# Antibody swaps against early nodulin-like protein 16

The target was the phytocyanin domain of early nodulin-like protein 16 from Arabidopsis thaliana. Its site spanned strands and loops, mixing arginines with aromatic and aliphatic side chains. All structures and binding changes were computed, and none was checked by experiment.

Target sequence: KRWTVGDNKFWNPNINYTIWAQDKHFYLDDWLYFVYERNQYNVIEVNETNYISCNPNNPIANWSRGAGRDLVHLNVTRHYYLISGNGGGCYGGMKLAVLVEK

Starting antibody Fv: VH: EVQLVESGGGLVKPGGSLRLSCAASGFTFSNYTMHWVRQTPEKRLEWVATIMGLVSAKYFPDSVKGRFTISRDNAKNSLYLQMNSLRAEDTAVYYCAREDRGITDEPTDALDVWGQGTTVTVSS VL: DIVMTQTPLSLSVTPGQPASISCKSSQRLLEDDHFTYLNWYLQKPGQSPQLLIYYASNRASGVPDRFSGSGSGTDFTLKISRVEAEDVGVYYCMQNYDYPYTFGGGTKVEIK

Predicted structure:
């Protein structure tokens, strides 16, 4: 299944992605789809500590390819922590935590 | 029931300006990314502009960047293309098209609805 | 810019016979094999283009089963298993993987 993060609000500041995610179940080989203005924000995967602190340094992965449409493959059963490390986005609420189930 | 209707085409001299409109009906216009695509007399299709729905981000190829602007009025279900400093190469049929970026149950990420087109001719 | 190359430029096909159209991109059009940003459009005489195939192989709503898309990476194929008179027109591939979005040059399909 492909999930459009934030639905018709997409990947933007001042959206509560915890609320967006809370009624959803994410399974192995699902996809997260991030749509945003290219070059304004990005999609990086970080550890839990850096998710909480909005620290973009030393990310686990950079999922951004520069087109403002990024796909994250949930190919491991674990927590994924995704933020925008650009544009002050994470401090503005551009952060998402998901737990992938079997 | 889903429909896009372009208007505003015509004959214009090089260096002139023209504004195209696209009226949308039968769907929630503000949810969709909208595009202008043109078809040259040689039948080549060329993408010329994109505007996102609620974010209002805009994108253009280098061939028209700085000369064309795209806008939308979500309250009027209308899309616009302002074309300035027109050149003979801009002669084409101009289509508006919509793209579903994950809003429907079966999103295509493709140009799933096109209008009928409006003809722009740039000639001395 | 991603260059899209279609072959052949035209096809003349006996009704009921298969047709095959190739589209090659100058770079890969995918993040993963599931989401290849390659689309096919048909423009029938006197009409605007209409979506046939998205994600390289998914038929758009209302498109008959005789149309199939395949390919990954840079090499893509549209097949019509049995060409009918209503299939006449110009076929275009298109990538929307990255800006600028680009189209192939078109393949004209005719009945002979």
């Amino acid at each position: 299944k492909r999930w459009t993060v934030g639905d018709n609000k997409f990947w933007n500041p001042n959206i509560n992605y915890t609320i967006w995610a809370q009624d959803k179940h994410f399974y192995l080989d699902d996809w997260l789809y991030f749509v945003y203005e290219r070059n304004q924000y990005n999609v990086i995967e970080v550890n839990e500590t850096n998710y909480i602190s909005c620290n973009p340094n030393n990310p686990i992965a950079n999922w951004s390819r520069g087109a403002g449409r990024d796909l994250v493959h949930l190919n491991v059963t674990r927590h994924y922590y995704l933020i925008s490390g650009n544009g002050g986005g994470c401090y503005g609420g551009m952060k998402l935590a998901v737990l992938v189930e079997k | 029931e889903v429909q896009l209707v372009e208007s505003g085409g015509g004959l214009v001299k090089p260096g002139g300006s023209l504004r195209l409109s696209c009226a949308a009906s039968g769907f929630t216009f503000s949810n969709y990314t909208m595009h202008w695509v043109r078809q040259t007399p040689e039948k080549r299709l060329e993408w010329v502009a994109t505007i996102m729905g609620l974010v209002s981000a805009k994108y253009f190829p280098d061939s028209v960047k700085g000369r064309f602007t795209i806008s939308r009025d979500n309250a009027k279900n209308s899309l616009y293309l302002q074309m300035n400093s027109l050149r003979a190469e801009d002669t084409a049929v101009y289509y508006c098209a919509r793209e579903d970026r994950g809003i429907t149950d079966e999103p295509t990420d493709a140009l799933d609805v096109w209008g009928q087109g409006t003809t722009v001719t740039v000639s001395s | 810019d991603i260059v899209m190359t279609q072959t052949p430029l035209s096809l003349s096909v006996t009704p009921g016979q298969p047709a095959s159209i190739s589209c090659k991109s100058s770079q890969r059009l995918l993040e993963d094999d599931h989401f290849t940003y390659l689309n096919w459009y048909l423009q029938k005489p006197g009409q605007s283009p209409q979506l046939l195939i998205y994600y390289a192989s998914n038929r758009a709503s209302g498109v008959p089963d005789r149309f199939s898309g395949s390919g990954s990476g840079t090499d893509f194929t549209l097949k019509i298993s049995r060409v009918e008179a209503e299939d006449v027109g110009v076929y275009y591939c298109m990538q929307n993987y990255d800006y600028p979005y680009t189209f192939g040059g078109g393949t004209k399909v005719e009945i002979k």

Numbering is sequential along each chain. Antibody residues are marked heavy-chain or light-chain.

## The flanks at target R65 and F10

The first step was light-chain E31->D, in CDR-L1, where the glutamate formed a salt bridge with target R65. Following the swap, the complex was predicted to be about equally stable. Aspartate kept the bridge, suggesting that either acid could reach. The starting design was retained.

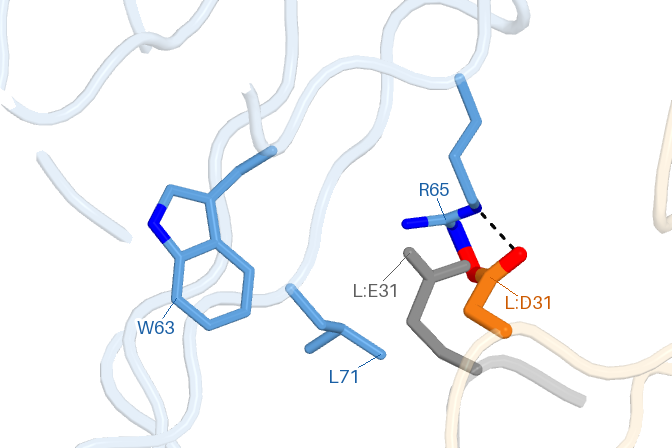
Light-chain E31->D is shown near target W63, R65 and L71, with the old side chain gray, the new orange and target residues blue. Here and below, any dashes link polar atoms that lie close in one sampled model; a bond that most other predictions lack is treated as absent in the text.

Next came heavy-chain I103->V, in CDR-H3, with light-chain D32->A. The isoleucine had rested on target N8 and F10, the aspartate on target W31. With both swaps modelled, the binder appeared to match the start, and neither was kept. The smaller side chains reached the same partners, which may explain the tie.

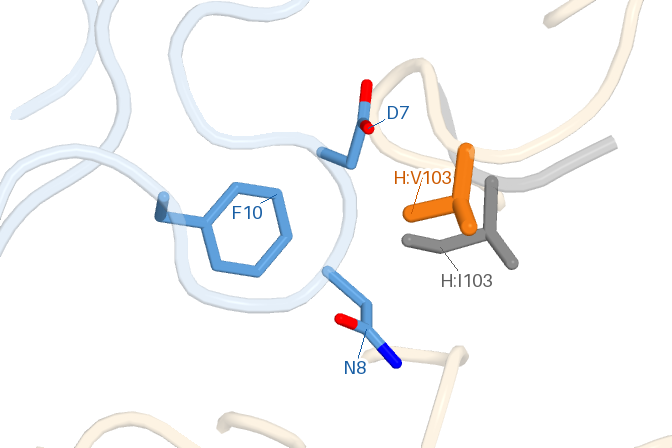
Heavy-chain I103->V is shown beside target D7, N8 and F10.

Heavy-chain L54->P, in CDR-H2, was paired with heavy-chain I103->T. Both old residues touched target N8, and the isoleucine also met F10. The pair left an about equally good predicted binder and was set aside. Proline lay against target F10 while threonine kept the isoleucine's partners, so this loop apparently stayed covered.

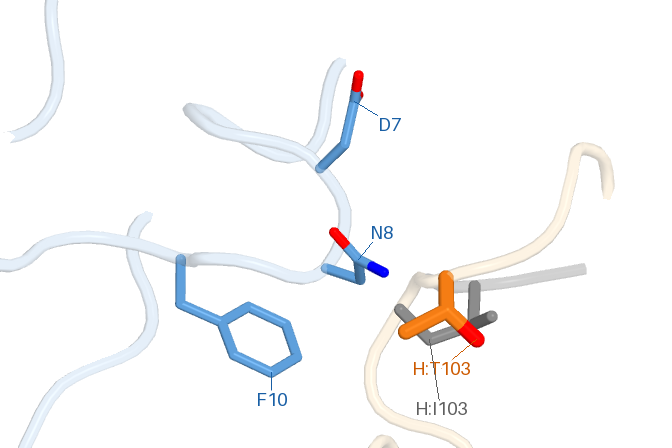
Heavy-chain I103->T is shown with target D7, N8 and F10.

## Around target R2, Y33 and E37

The next step combined heavy-chain D109->F with light-chain Y97->Q. The aspartate had formed a salt bridge with target R2 and touched Y33; the tyrosine lay against target R65 and hydrogen-bonded to it through the backbone. The modelled interface was plausibly less stable, so both swaps were dropped. The antibody sat differently, with phenylalanine on target V35 and R69 and glutamine on target R38. Losing either polar anchor could have contributed.

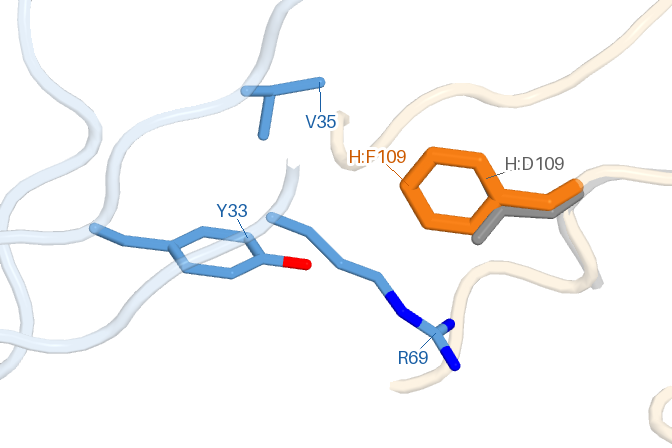
Heavy-chain D109->F is shown near target Y33, V35 and R69, with the old binder laid onto the new pose.

Heavy-chain A57->I came with light-chain H34->E. The alanine had touched target E37, while the histidine only grazed target W31. Following these swaps, the complex was predicted to be more stable, making this the best design so far. Isoleucine spanned target Y36 and E37, and nearby heavy-chain M52 and V55 gained contacts. The glutamate found no steady partner, so fuller CDR-H2 packing seemed the likelier cause, though neither swap was tested alone.

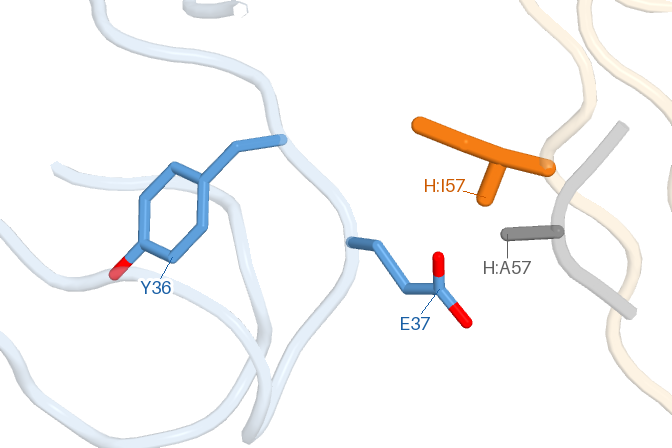
Heavy-chain A57->I is shown against target Y36 and E37.

## Target R69 and its surroundings

Light-chain Y37->F removed the hydroxyl from a CDR-L1 ring that leaned on target R69. With it in place, the binder was predicted to outbind the best design so far, and the swap was carried forward. The ring now also reached target L71, while hydrogen bonds appeared from heavy-chain D109 to target Y33 and from light-chain Y101 to target R69. A less polar ring probably settled more easily beside the leucine.

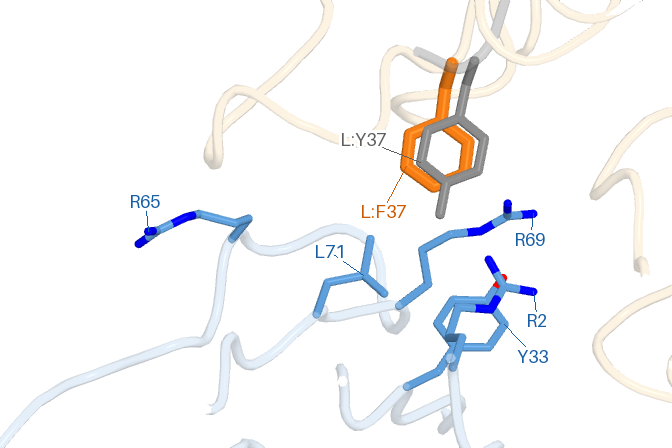
Light-chain Y37->F is shown among target Y33, R69 and L71.

Heavy-chain R101->G and light-chain E34->D followed. The arginine had touched target V35, close to the like charge of target R69; the glutamate by then lay on target W31. The swaps left predicted binding about the same and were not kept. Glycine only brushed target R2, and aspartate stayed on W31. Relief from repulsion may have been offset by lost packing and the lost salt bridge between heavy-chain E99 and target R69.

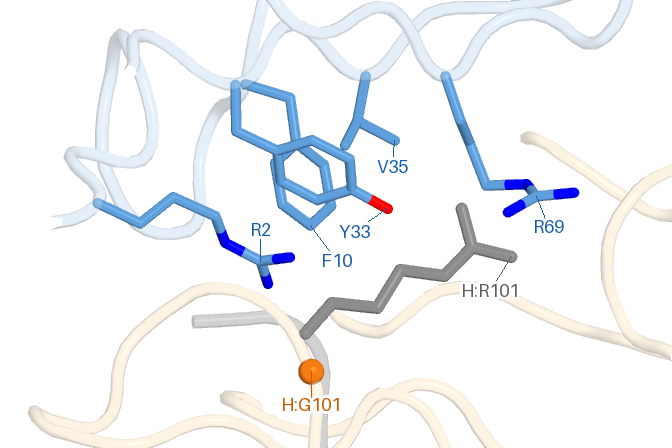
Heavy-chain R101->G is shown with target R2, V35 and R69.

Light-chain Y101->W replaced the CDR-L3 tyrosine that hydrogen-bonded to target R69. The computed interface was plausibly less stable, so tyrosine stayed. Tryptophan scarcely met that arginine, and salt bridges from heavy-chain E99 to target R69 and light-chain D98 to target R38 disappeared. The bulkier ring, lacking a hydroxyl, probably disturbed this polar network.

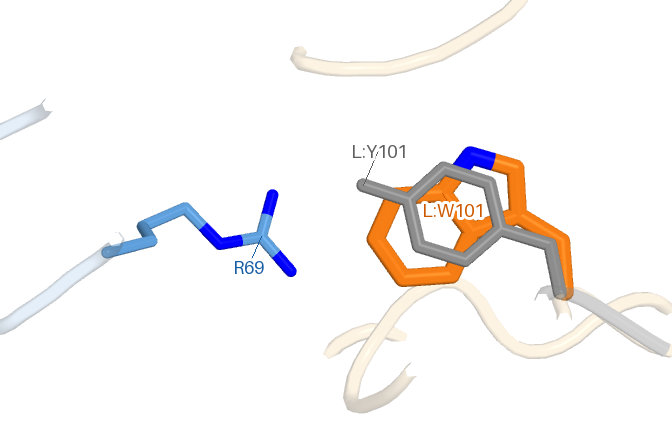
Light-chain Y101->W is shown beside target R69.

Heavy-chain R101->L was then combined with light-chain N96->G. The arginine still sat on target V35 near R69, which the asparagine hardly reached. Following both swaps, the complex was predicted to be more stable and became the best design so far. Leucine settled on target F10, and the glycine backbone hydrogen-bonded to target R69. Since removing the charge had earlier given only a tie, hydrophobic packing or the backbone bond may have mattered, but their shares could not be separated.

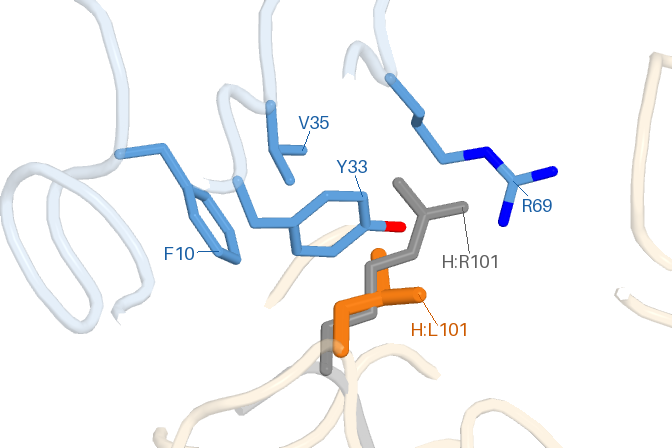
Heavy-chain R101->L is shown among target F10, Y33, V35 and R69.

## From target R2 across to R38

Light-chain Y55->E altered a CDR-L2 residue that by now only skimmed target R2. With glutamate in place, the modelled binder appeared to match the best design so far, which was retained. The acid remained just as marginal, apparently too poorly placed to form a salt bridge.

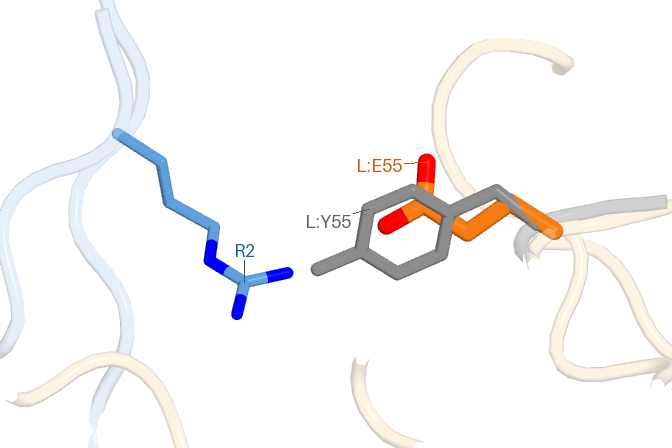
Light-chain Y55->E is shown near target R2.

Heavy-chain I57->S and I103->T made two isoleucines smaller and polar. The former had covered target Y36 and E37, the latter target D7, N8 and F10. The pair left a far weaker predicted binder and was discarded. Serine hydrogen-bonded to target E37, threonine touched only N8, and heavy-chain Y59 lost its bond to the target R38 backbone. Reduced packing was the likely cost. Threonine had been tolerated earlier, hinting at the serine or the combination, although the background had changed.

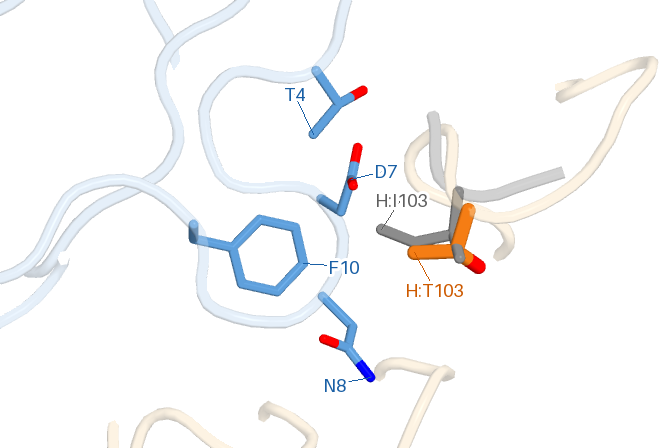
Heavy-chain I103->T is shown with target T4, D7, N8 and F10.

Light-chain G96->E added an acid where the glycine backbone bonded to target R69. The modelled interface was plausibly as stable as before, and glycine stayed. The glutamate formed a salt bridge with that arginine, as did heavy-chain E99 and D109. Lost packing by heavy-chain M52 and light-chain Y101, or the cost of stripping water from charges, may have cancelled the gain.

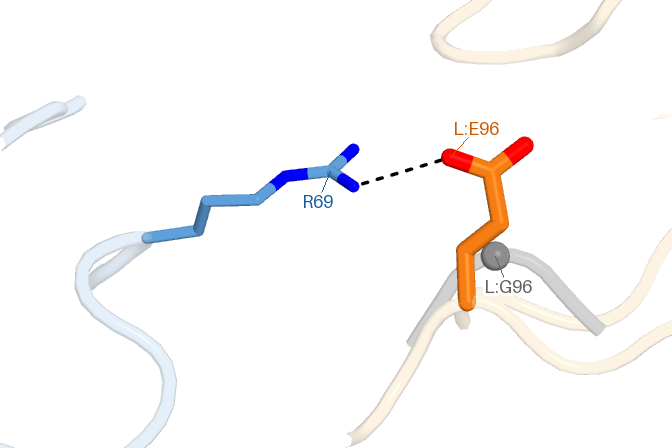
Light-chain G96->E is shown beside target R69.

Heavy-chain L101->F enlarged the side chain resting on target F10. Following the swap, the complex was predicted to be less stable, so leucine remained. Phenylalanine touched target T4 and F10 and made backbone hydrogen bonds to target R2 and T4, gains that did not explain the result. The ring may have crowded its neighbours, since heavy-chain I103 lost target F10 and heavy-chain V55 lost target K9.

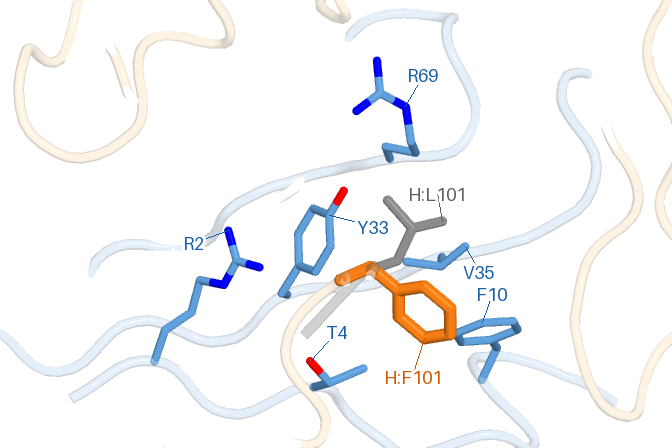
Heavy-chain L101->F is shown among target R2, T4 and F10.

Heavy-chain L54->H and Y59->E both fell in CDR-H2. The leucine had touched target N8; the tyrosine lay along target R38 and hydrogen-bonded to its backbone. With these in place, the binder was predicted to fall far short of the best design so far, and both were dropped. Histidine added a hydrogen bond to target N8. Glutamate bridged to target R38 but approached the negative E37, while heavy-chain M52 and L101 lost target F10. Repulsion and lost packing were plausible causes, with neither swap isolated.

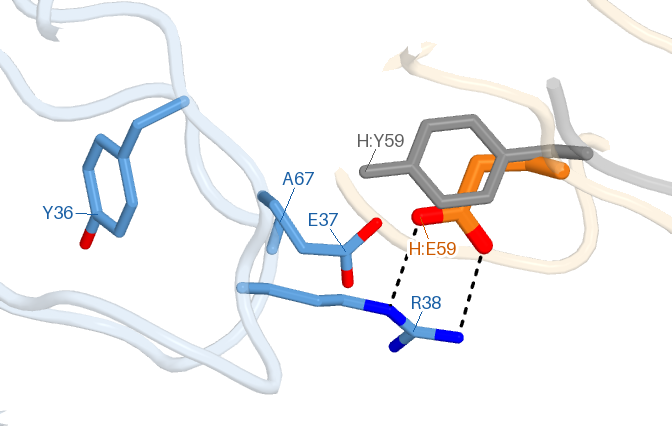
Heavy-chain Y59->E is shown near target Y36, E37 and R38.

## The whole interface

The overall best design carried heavy-chain A57->I and R101->L with light-chain H34->E, Y37->F and N96->G. It was predicted to bind far better than the start, with a confidently modelled interface.

Final sequence: VH: EVQLVESGGGLVKPGGSLRLSCAASGFTFSNYTMHWVRQTPEKRLEWVATIMGLVSIKYFPDSVKGRFTISRDNAKNSLYLQMNSLRAEDTAVYYCAREDLGITDEPTDALDVWGQGTTVTVSS VL: DIVMTQTPLSLSVTPGQPASISCKSSQRLLEDDEFTFLNWYLQKPGQSPQLLIYYASNRASGVPDRFSGSGSGTDFTLKISRVEAEDVGVYYCMQGYDYPYTFGGGTKVEIK

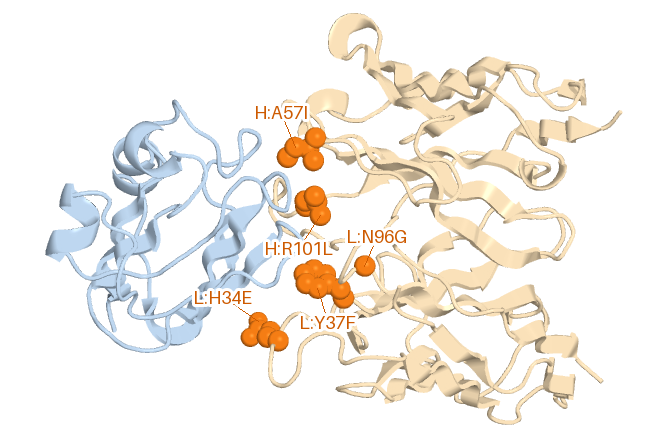
The final complex is shown with the target pale blue, the binder pale orange and side chains that differ from the start as orange spheres.

The predictions favored aliphatic side chains at heavy-chain 57, against target Y36 and E37, and at heavy-chain 101 and 103, around target F10. They preferred phenylalanine at light-chain 37, beside target Y33 and L71. They also favored keeping the partners of the target's arginines: heavy-chain D109 for R2, heavy-chain Y59 for R38, light-chain Y97 for R65 and light-chain Y101 for R69.

Extra acids near those arginines brought no predicted gain. The changes to avoid were phenylalanine at heavy-chain 101, tryptophan at light-chain 101 and, judging from paired swaps, an acid beside target E37 or small polar residues at both heavy-chain 57 and 103.